Researcher: The target is an HPt domain-containing protein from Eubacteriales: MSRITDELSKYGCDMNTTLERFLGDEDFYEKCLIEMLGDSSFRELGEALEQKNVKAAFESAHTLKGLAANMGLDSMLDIVVELVEPLRNGMIDGLSPTYERLIAEKKTYDNIVNG

The starting nanobody, numbered sequentially, is: EVQLVESGGGLVKPGGSLRLSCAASGFTISNYIVAWFRQAPGKEREFVSAIFTSGGIFYADSVKGRFTISRDNAKNSLYLQMNSLRAEDTAVYYCAALISIDDDDPYKFVMVWGQGTLVTVSS

Predicted structure:
Amino acid sequence: MSRITDELSKYGCDMNTTLERFLGDEDFYEKCLIEMLGDSSFRELGEALEQKNVKAAFESAHTLKGLAANMGLDSMLDIVVELVEPLRNGMIDGLSPTYERLIAEKKTYDNIVNG
Amino acid sequence: EVQLVESGGGLVKPGGSLRLSCAASGFTISNYIVAWFRQAPGKEREFVSAIFTSGGIFYADSVKGRFTISRDNAKNSLYLQMNSLRAEDTAVYYCAALISIDDDDPYKFVMVWGQGTLVTVSS
């Protein structure tokens, strides 16, 4: 049993369901998690929001939605959905506070991994 | 229909090399996390290597420096080059992909497995 898996469970992630997707292999899951938390879409989304580039912002947010869902990061997924839906409808103004919440949540997961 | 088919397994002496192939059909391999796993007799299936959609690559510690994973998007195929093979590398090797099966529900995804290809490393 891994420290990271324990901390994620205590943070509220459904690690039983999540690890089934990774064959119960916590080492494989943890390697995937580290890679996904370093994904460039976190930065690219911020850049696209600053540039008011709706298409690029939607693409980055949609990528992050898939990553959060695959890794079982439920709190991150909830925040990303709040970005994806306005962007799908071409609405980009006023999303900076939500993006800041996403980055704060990412840092929480980064701290769990590095802990 | 989604399918992964491994090939290239066989009998090889210690220190030898083999190249495994995995042909994917029913999905575009570059859109998903793809991986190799292996299962030695009497043991649990274990991670070998993976490629992320970003192109990022991971290896299990036991194979680093000896195995190389690669992907050919034009052939929709995943490969594992295995060098400096050892007896403990003897296993059935499986290709795997984590794919979404429902475009309307991105939270719904499954790990898809091939049938495996046997690698035996023996004197």

Modeller: All structures and outcomes here are computed predictions, not laboratory measurements.

Researcher: Say the first round puts p.Pro106Leu into the binder's CDR3. Gain, loss, or no real change?

Modeller: No real change is predicted. Neither version settles reliably on the target, so there are no contacts to compare.

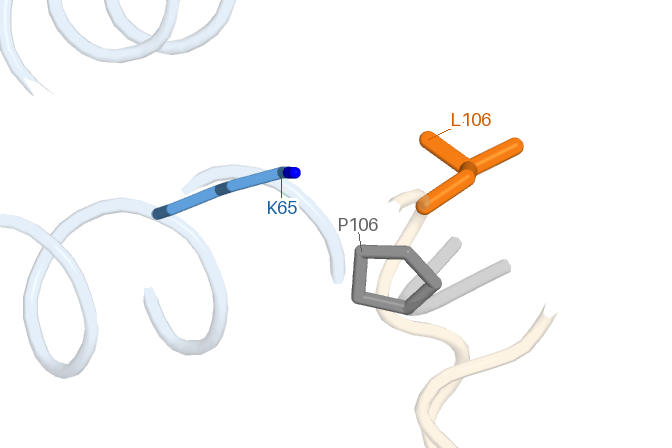
Binder substitution p.Pro106Leu near target Lys65, with the old side chain gray, the new orange and the target blue. Each close-up shows one of several predicted models, with close polar atoms joined by dashes; the text follows the consensus of the predictions, so the two can differ.

Researcher: How would you describe the impact of p.Ala50Leu, p.Phe52Arg and p.Phe58Leu in CDR2, with p.Leu98Ile in CDR3?

Modeller: Negative, the prediction suggests. With no dependable placement, the cause is unclear.

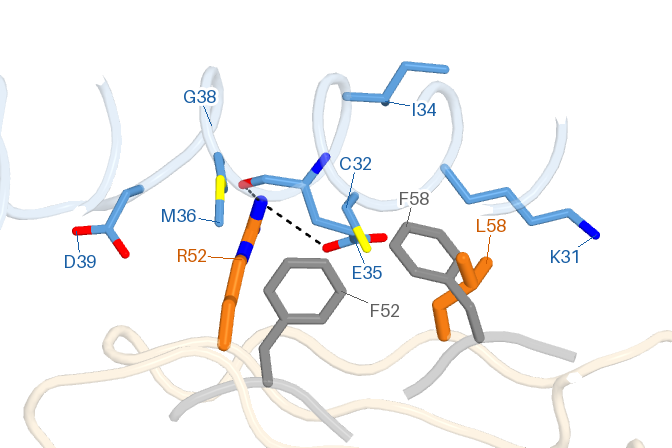
Substitutions p.Phe52Arg and p.Phe58Leu near target Lys31 and Glu35.

Researcher: Where does a variant with p.Ala35Val in CDR1, p.Tyr59Trp in CDR2, and p.Tyr107Phe and p.Phe109Met in CDR3 stand?

Modeller: It is predicted level with the start, which remains the working design. Its placement is still uncertain.

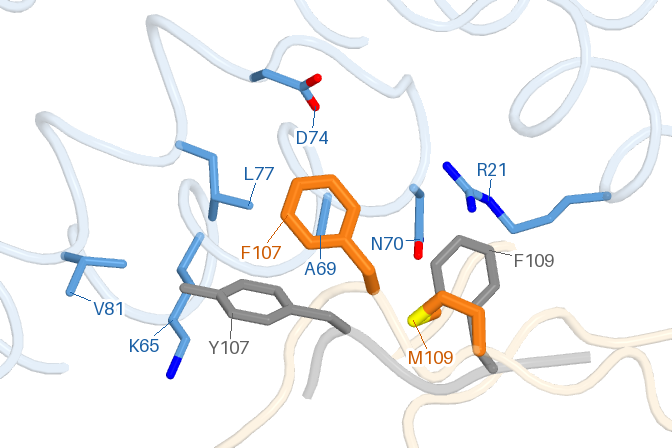
Substitutions p.Tyr107Phe and p.Phe109Met near target Arg21 and Asn70.

Researcher: Would p.Phe58Tyr in CDR2 be preferred for engaging the target?

Modeller: Yes, it is predicted to bind better and becomes the working design. A credible pose emerges, with Tyr58 against target Lys31 and Glu35. Its hydrogen bond to Glu35 may contribute, though that need not explain the gain.

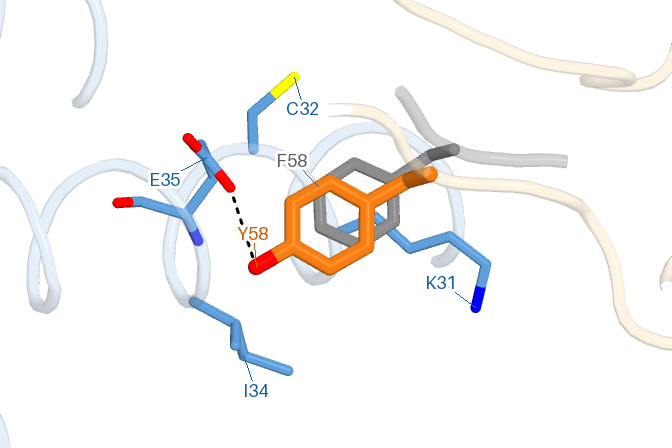
Substitution p.Phe58Tyr near target Lys31 and Glu35.

Researcher: Binder Gly56 in CDR2 grazes target Glu35. If built, would p.Gly56Ser beat the working design?

Modeller: Probably not; it is expected to fall short. The pose becomes uncertain, and the contacts don't reveal why.

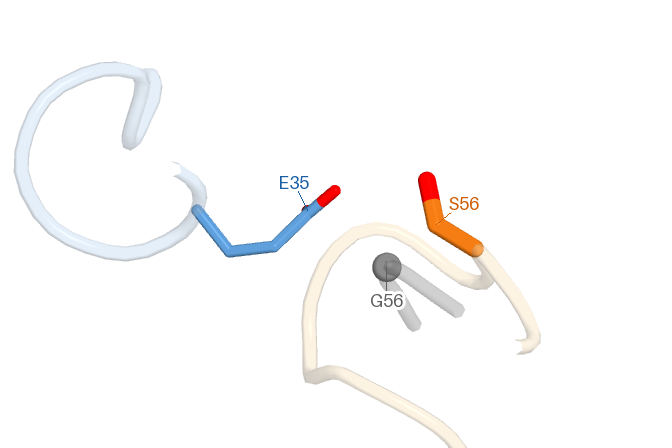
Substitution p.Gly56Ser near target Glu35.

Researcher: Nearby, binder Ser54 hydrogen-bonds to target Glu35. Say we introduce p.Ser54Asn: gain, loss, or no real change?

Modeller: A predicted loss, with no reliable placement left. The longer amide may not fit where the small hydroxyl reaches the carboxylate.

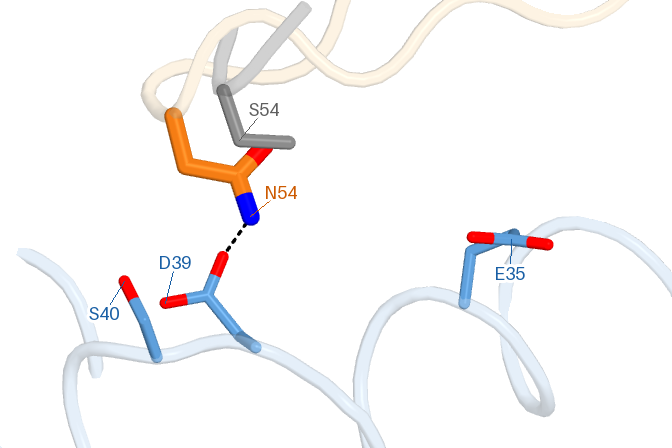
Substitution p.Ser54Asn near target Glu35, Asp39 and Ser40.

Researcher: Binder Tyr58 contacts target Lys31 and Glu35. What impact would p.Tyr58Val have?

Modeller: Negligible, as modelled, so Tyr58 stays. Valine rests on both without the hydrogen bond, suggesting that bond is dispensable. Other shifts may compensate: binder Phe37 and Phe52 gain target Leu23 and Leu67 respectively, while binder Ser54 switches from Glu35 to target Asp39 and binder Met111 leaves target Phe28.

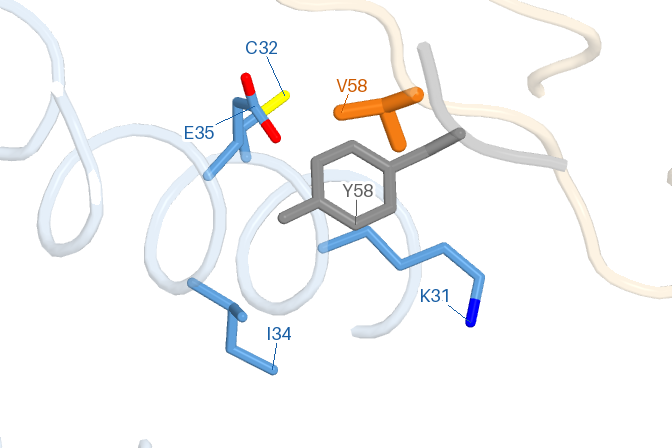
Substitution p.Tyr58Val near target Lys31 and Glu35.

Researcher: Binder Phe109 in CDR3 lies against target Ala69 and Asn70. Where does p.Phe109Tyr stand?

Modeller: Far behind the working design in predicted binding, and without a defined pose. The added hydroxyl may be crowded, or buried without a partner.

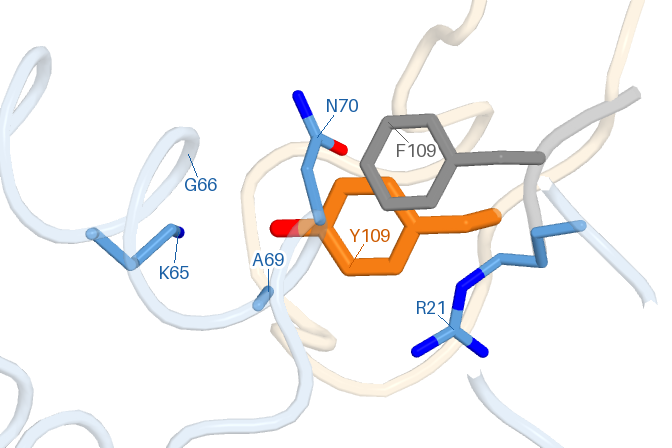
Substitution p.Phe109Tyr near target Ala69 and Asn70.

Researcher: Binder Ile33 in CDR1, Gly56 and Pro106 only brush target Phe28, Glu35 and Ala69, respectively. Binder Tyr107 touches target Leu77 and has a backbone hydrogen bond with target Arg21. Would p.Ile33Val, p.Gly56Asn, p.Pro106Leu and p.Tyr107Asn together be preferred?

Modeller: Yes, predicted binding is far better, and all four carry forward. Val33 nestles against target Phe28, Asn56 touches and hydrogen-bonds to target Glu35, Leu106 covers target Lys65 and Ala69, and Asn107 makes a backbone hydrogen bond with target Asn70. Binder Phe47, Phe52 and Asp105 also gain contacts. All three loops seem to fit more closely, but no single substitution can take the credit.

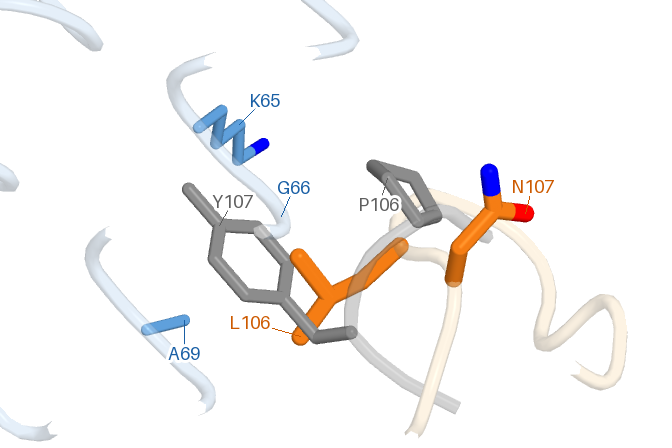
Substitutions p.Tyr107Asn and p.Pro106Leu near target Lys65 and Ala69, with the old binder overlaid on the new pose.

Researcher: With binder Asn56 leaning on and bonding to target Glu35, would p.Asn56Ser beat this working design?

Modeller: Probably not; it falls short in the prediction. Serine keeps the hydrogen bond but loses the packing, so asparagine's extra reach probably matters.

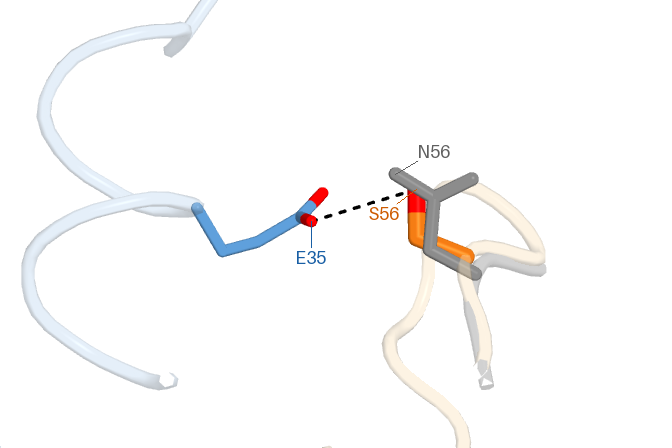
Substitution p.Asn56Ser near target Glu35.

Researcher: Binder Phe109 now sits against target Leu67 and Asn70, with a backbone hydrogen bond to the latter. Is p.Phe109Leu a gain, a loss, or no real change?

Modeller: No real change is predicted, so Phe109 stays. Leucine keeps both Asn70 interactions but loses Leu67. Binder Asp105 also moves away from the like charge of target Glu85, which may offset that.

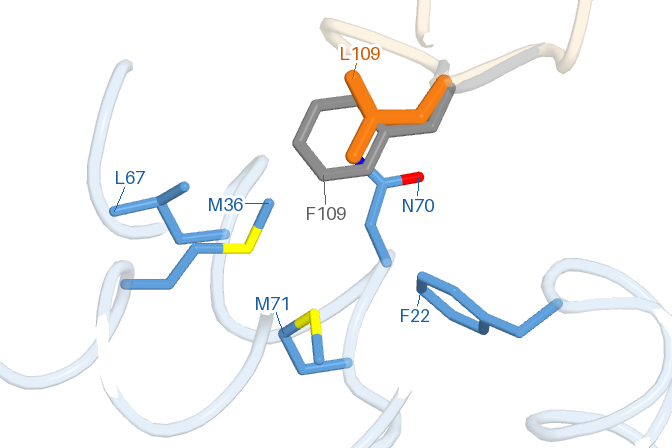
Substitution p.Phe109Leu near target Leu67 and Asn70.

Researcher: Binder Thr53 in CDR2 has no lasting contact with the target. How would you describe the impact of p.Thr53Ser?

Modeller: Positive, by prediction, and it joins the working design. Ser53 makes no consistent contact either, so the effect seems indirect. In CDR3, Asp103, Asp104 and Asp105 gain backbone hydrogen bonds with target His62, Arg88 and Lys65 respectively, while Asp105 gives up its His62 bond and Arg88 salt bridge.

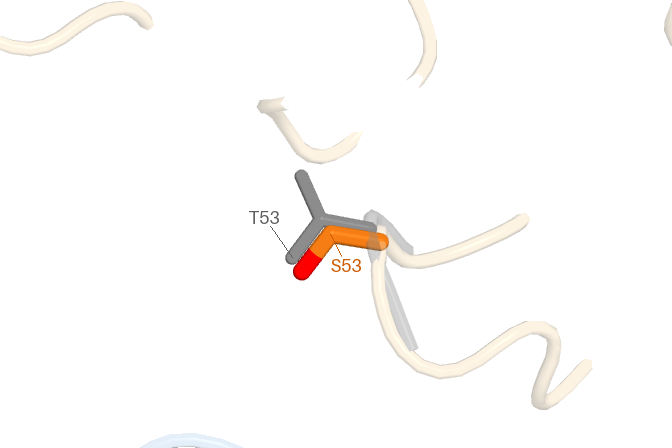
Substitution p.Thr53Ser, with no target residue close enough to draw.

Researcher: Binder Asn56 engages target Glu35, binder Leu98 skims target Phe22 and Cys32, and binder Asn107 and Phe109 hold target Asn70. Where does combining p.Asn56Gln, p.Leu98Phe, p.Asn107Ser and p.Phe109Leu leave us?

Modeller: Far behind the working design, as computed, with no trustworthy pose. Disturbing both loops at once may be too much, but the blame can't be apportioned.

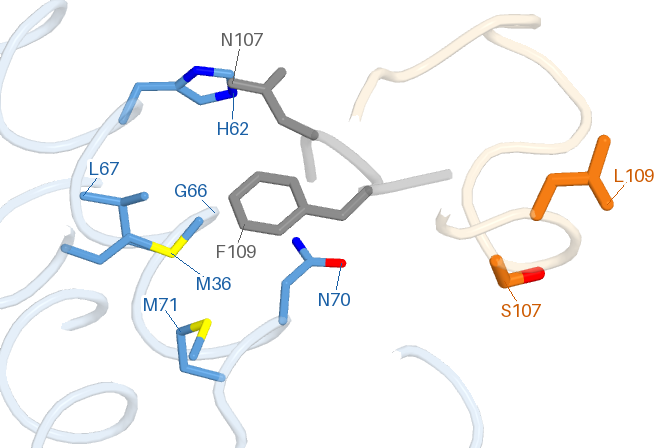
Substitutions p.Phe109Leu and p.Asn107Ser near target Leu67 and Asn70, with the variant overlaid on the earlier pose.

Researcher: Binder Asn56 and Asp103 bond to target Glu35 and His62, respectively. Binder Asp105 forms a salt bridge with target Lys65, which binder Leu106 also touches. Would p.Asn56Ser, p.Asp103Phe, p.Asp105Asn and p.Leu106Tyr be preferred?

Modeller: No, the working design is predicted to bind far better. Ser56 keeps only its hydrogen bond, Phe103 finds no regular partner, and neutral Asn105 retains the backbone bond but loses the salt bridge. Tyr106 adds target Gly66. The lost packing and charge pairing could both matter, though this round can't separate them.

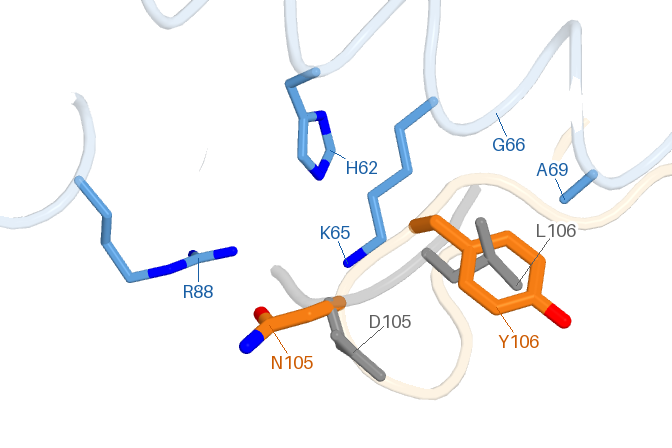
Substitutions p.Leu106Tyr and p.Asp105Asn near target Lys65, Gly66 and Ala69.

Researcher: Binder Asn56 still rests on target Glu35. Would p.Asn56Ser alone beat the working design now that it carries Ser53?

Modeller: Probably not; it is expected to fall far short. Again the hydrogen bond survives and the packing goes. This substitution alone could account for much of the previous round's loss.

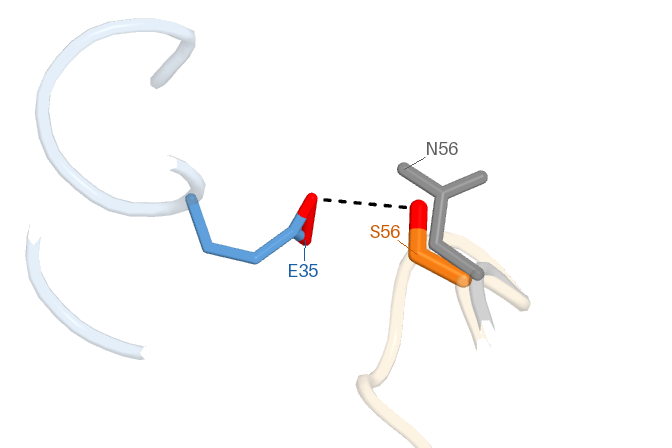
Substitution p.Asn56Ser beside target Glu35.

Researcher: Say we also revisit p.Phe109Leu with Ser53 present, replacing the ring against target Leu67 and Asn70. Gain, loss, or no real change?

Modeller: A large predicted loss. Leucine still touches Asn70 but loses that backbone bond and Leu67. Binder Asp103 and Asp104 lose their backbone bonds too, although binder Leu98 gains target Phe28. The current CDR3 arrangement apparently depends more on the ring than the earlier one does.

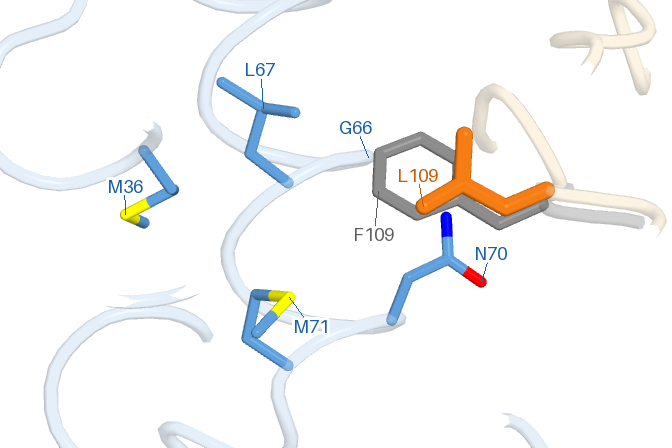
Substitution p.Phe109Leu beside target Leu67 and Asn70.

Researcher: What impact would p.Phe109Met have, replacing that same ring?

Modeller: Negative, according to the prediction. Methionine keeps both interactions with target Asn70 and reaches target Met36, but misses Leu67. A flexible chain probably fills this site less well than a flat ring.

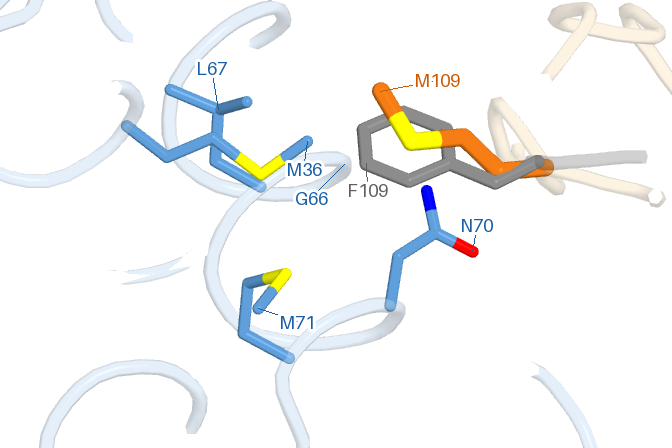
Substitution p.Phe109Met near target Met36, Leu67 and Asn70.

Researcher: Where does p.Phe109His stand, at the same spot beside target Leu67 and Asn70?

Modeller: Far behind in modelled binding. Histidine meets target Gly66 and Asn70 but loses Leu67 and the backbone bond, and the bonds from binder Asp103 and Asp104 also go. A smaller, polar ring seems poorly suited to a leucine neighbour.

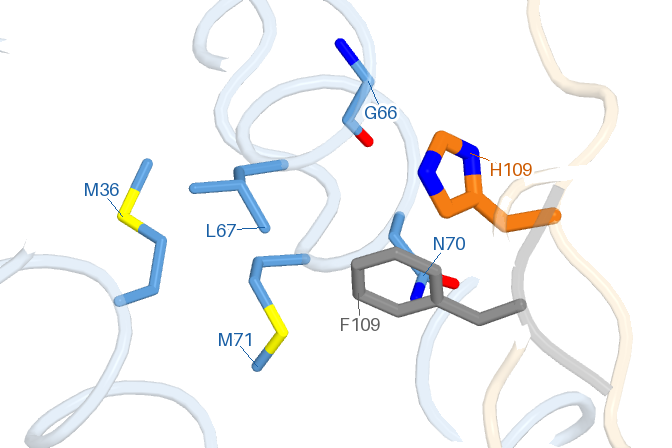
Substitution p.Phe109His near target Gly66, Leu67 and Asn70.

Researcher: Binder Met111 in CDR3 presses against target Phe28. If built, would p.Met111Asp beat the working design?

Modeller: Probably not; it is predicted to fall short. Aspartate leaves Phe28 and merely grazes target Leu23. Binder Leu98 picks up Phe28, but binder Phe109 loses target Leu67. A short, charged side chain probably suits this oily patch poorly.

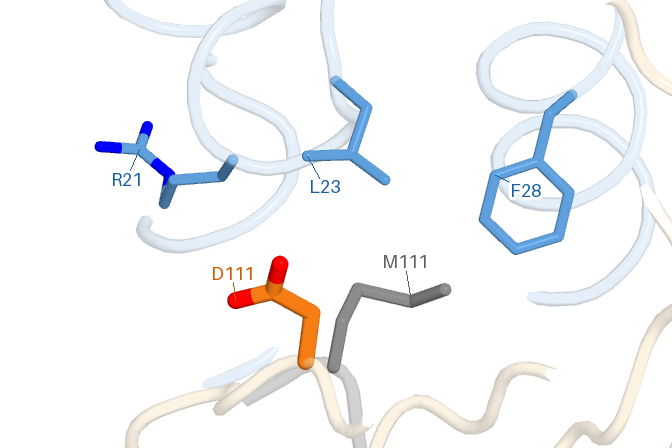
Substitution p.Met111Asp near target Leu23 and Phe28.

Researcher: Which design is best overall?

Modeller: The one carrying p.Ile33Val, p.Thr53Ser, p.Gly56Asn, p.Phe58Tyr, p.Pro106Leu and p.Tyr107Asn. It is predicted to bind far better than the start, with moderate confidence in its interface: EVQLVESGGGLVKPGGSLRLSCAASGFTISNYVVAWFRQAPGKEREFVSAIFSSGNIYYADSVKGRFTISRDNAKNSLYLQMNSLRAEDTAVYYCAALISIDDDDLNKFVMVWGQGTLVTVSS

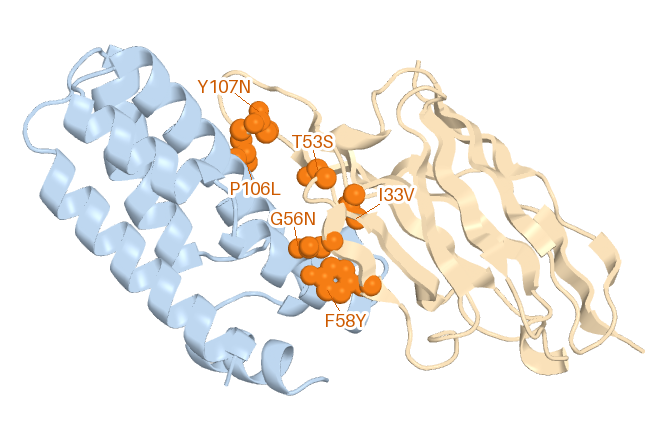
The whole final complex, with the target pale blue, the binder pale orange and side chains that differ from the start as orange spheres.

Researcher: What does this target want from a binder?

Modeller: The predictions favor covering three areas. Around target Phe28 and Leu23, they favor nonpolar side chains: binder Val33 and Met111, supported by framework Phe37, Phe47 and Trp113.

At target Glu35, they favor hydrogen-bond donors of suitable size, a small serine at binder position 54 and asparagine at 56. Binder Phe52 and Tyr58 lie across target Lys31 and Glu35, though valine at 58 does about as well in an earlier design.

Along target His62 to Asn70, they favor CDR3 backbone hydrogen bonds, acidic Asp105 paired with target Lys65, nonpolar Leu106 over target Ala69, and Phe109 against target Leu67. Binder Ser53 seems to help this arrangement indirectly.

In the binder, they disfavor asparagine at 54, serine at 56, aspartate at 111, and polar rings or non-aromatic replacements at 109. Leucine at 109 also shows that a substitution tolerated in one design can be predicted to cost heavily in the next.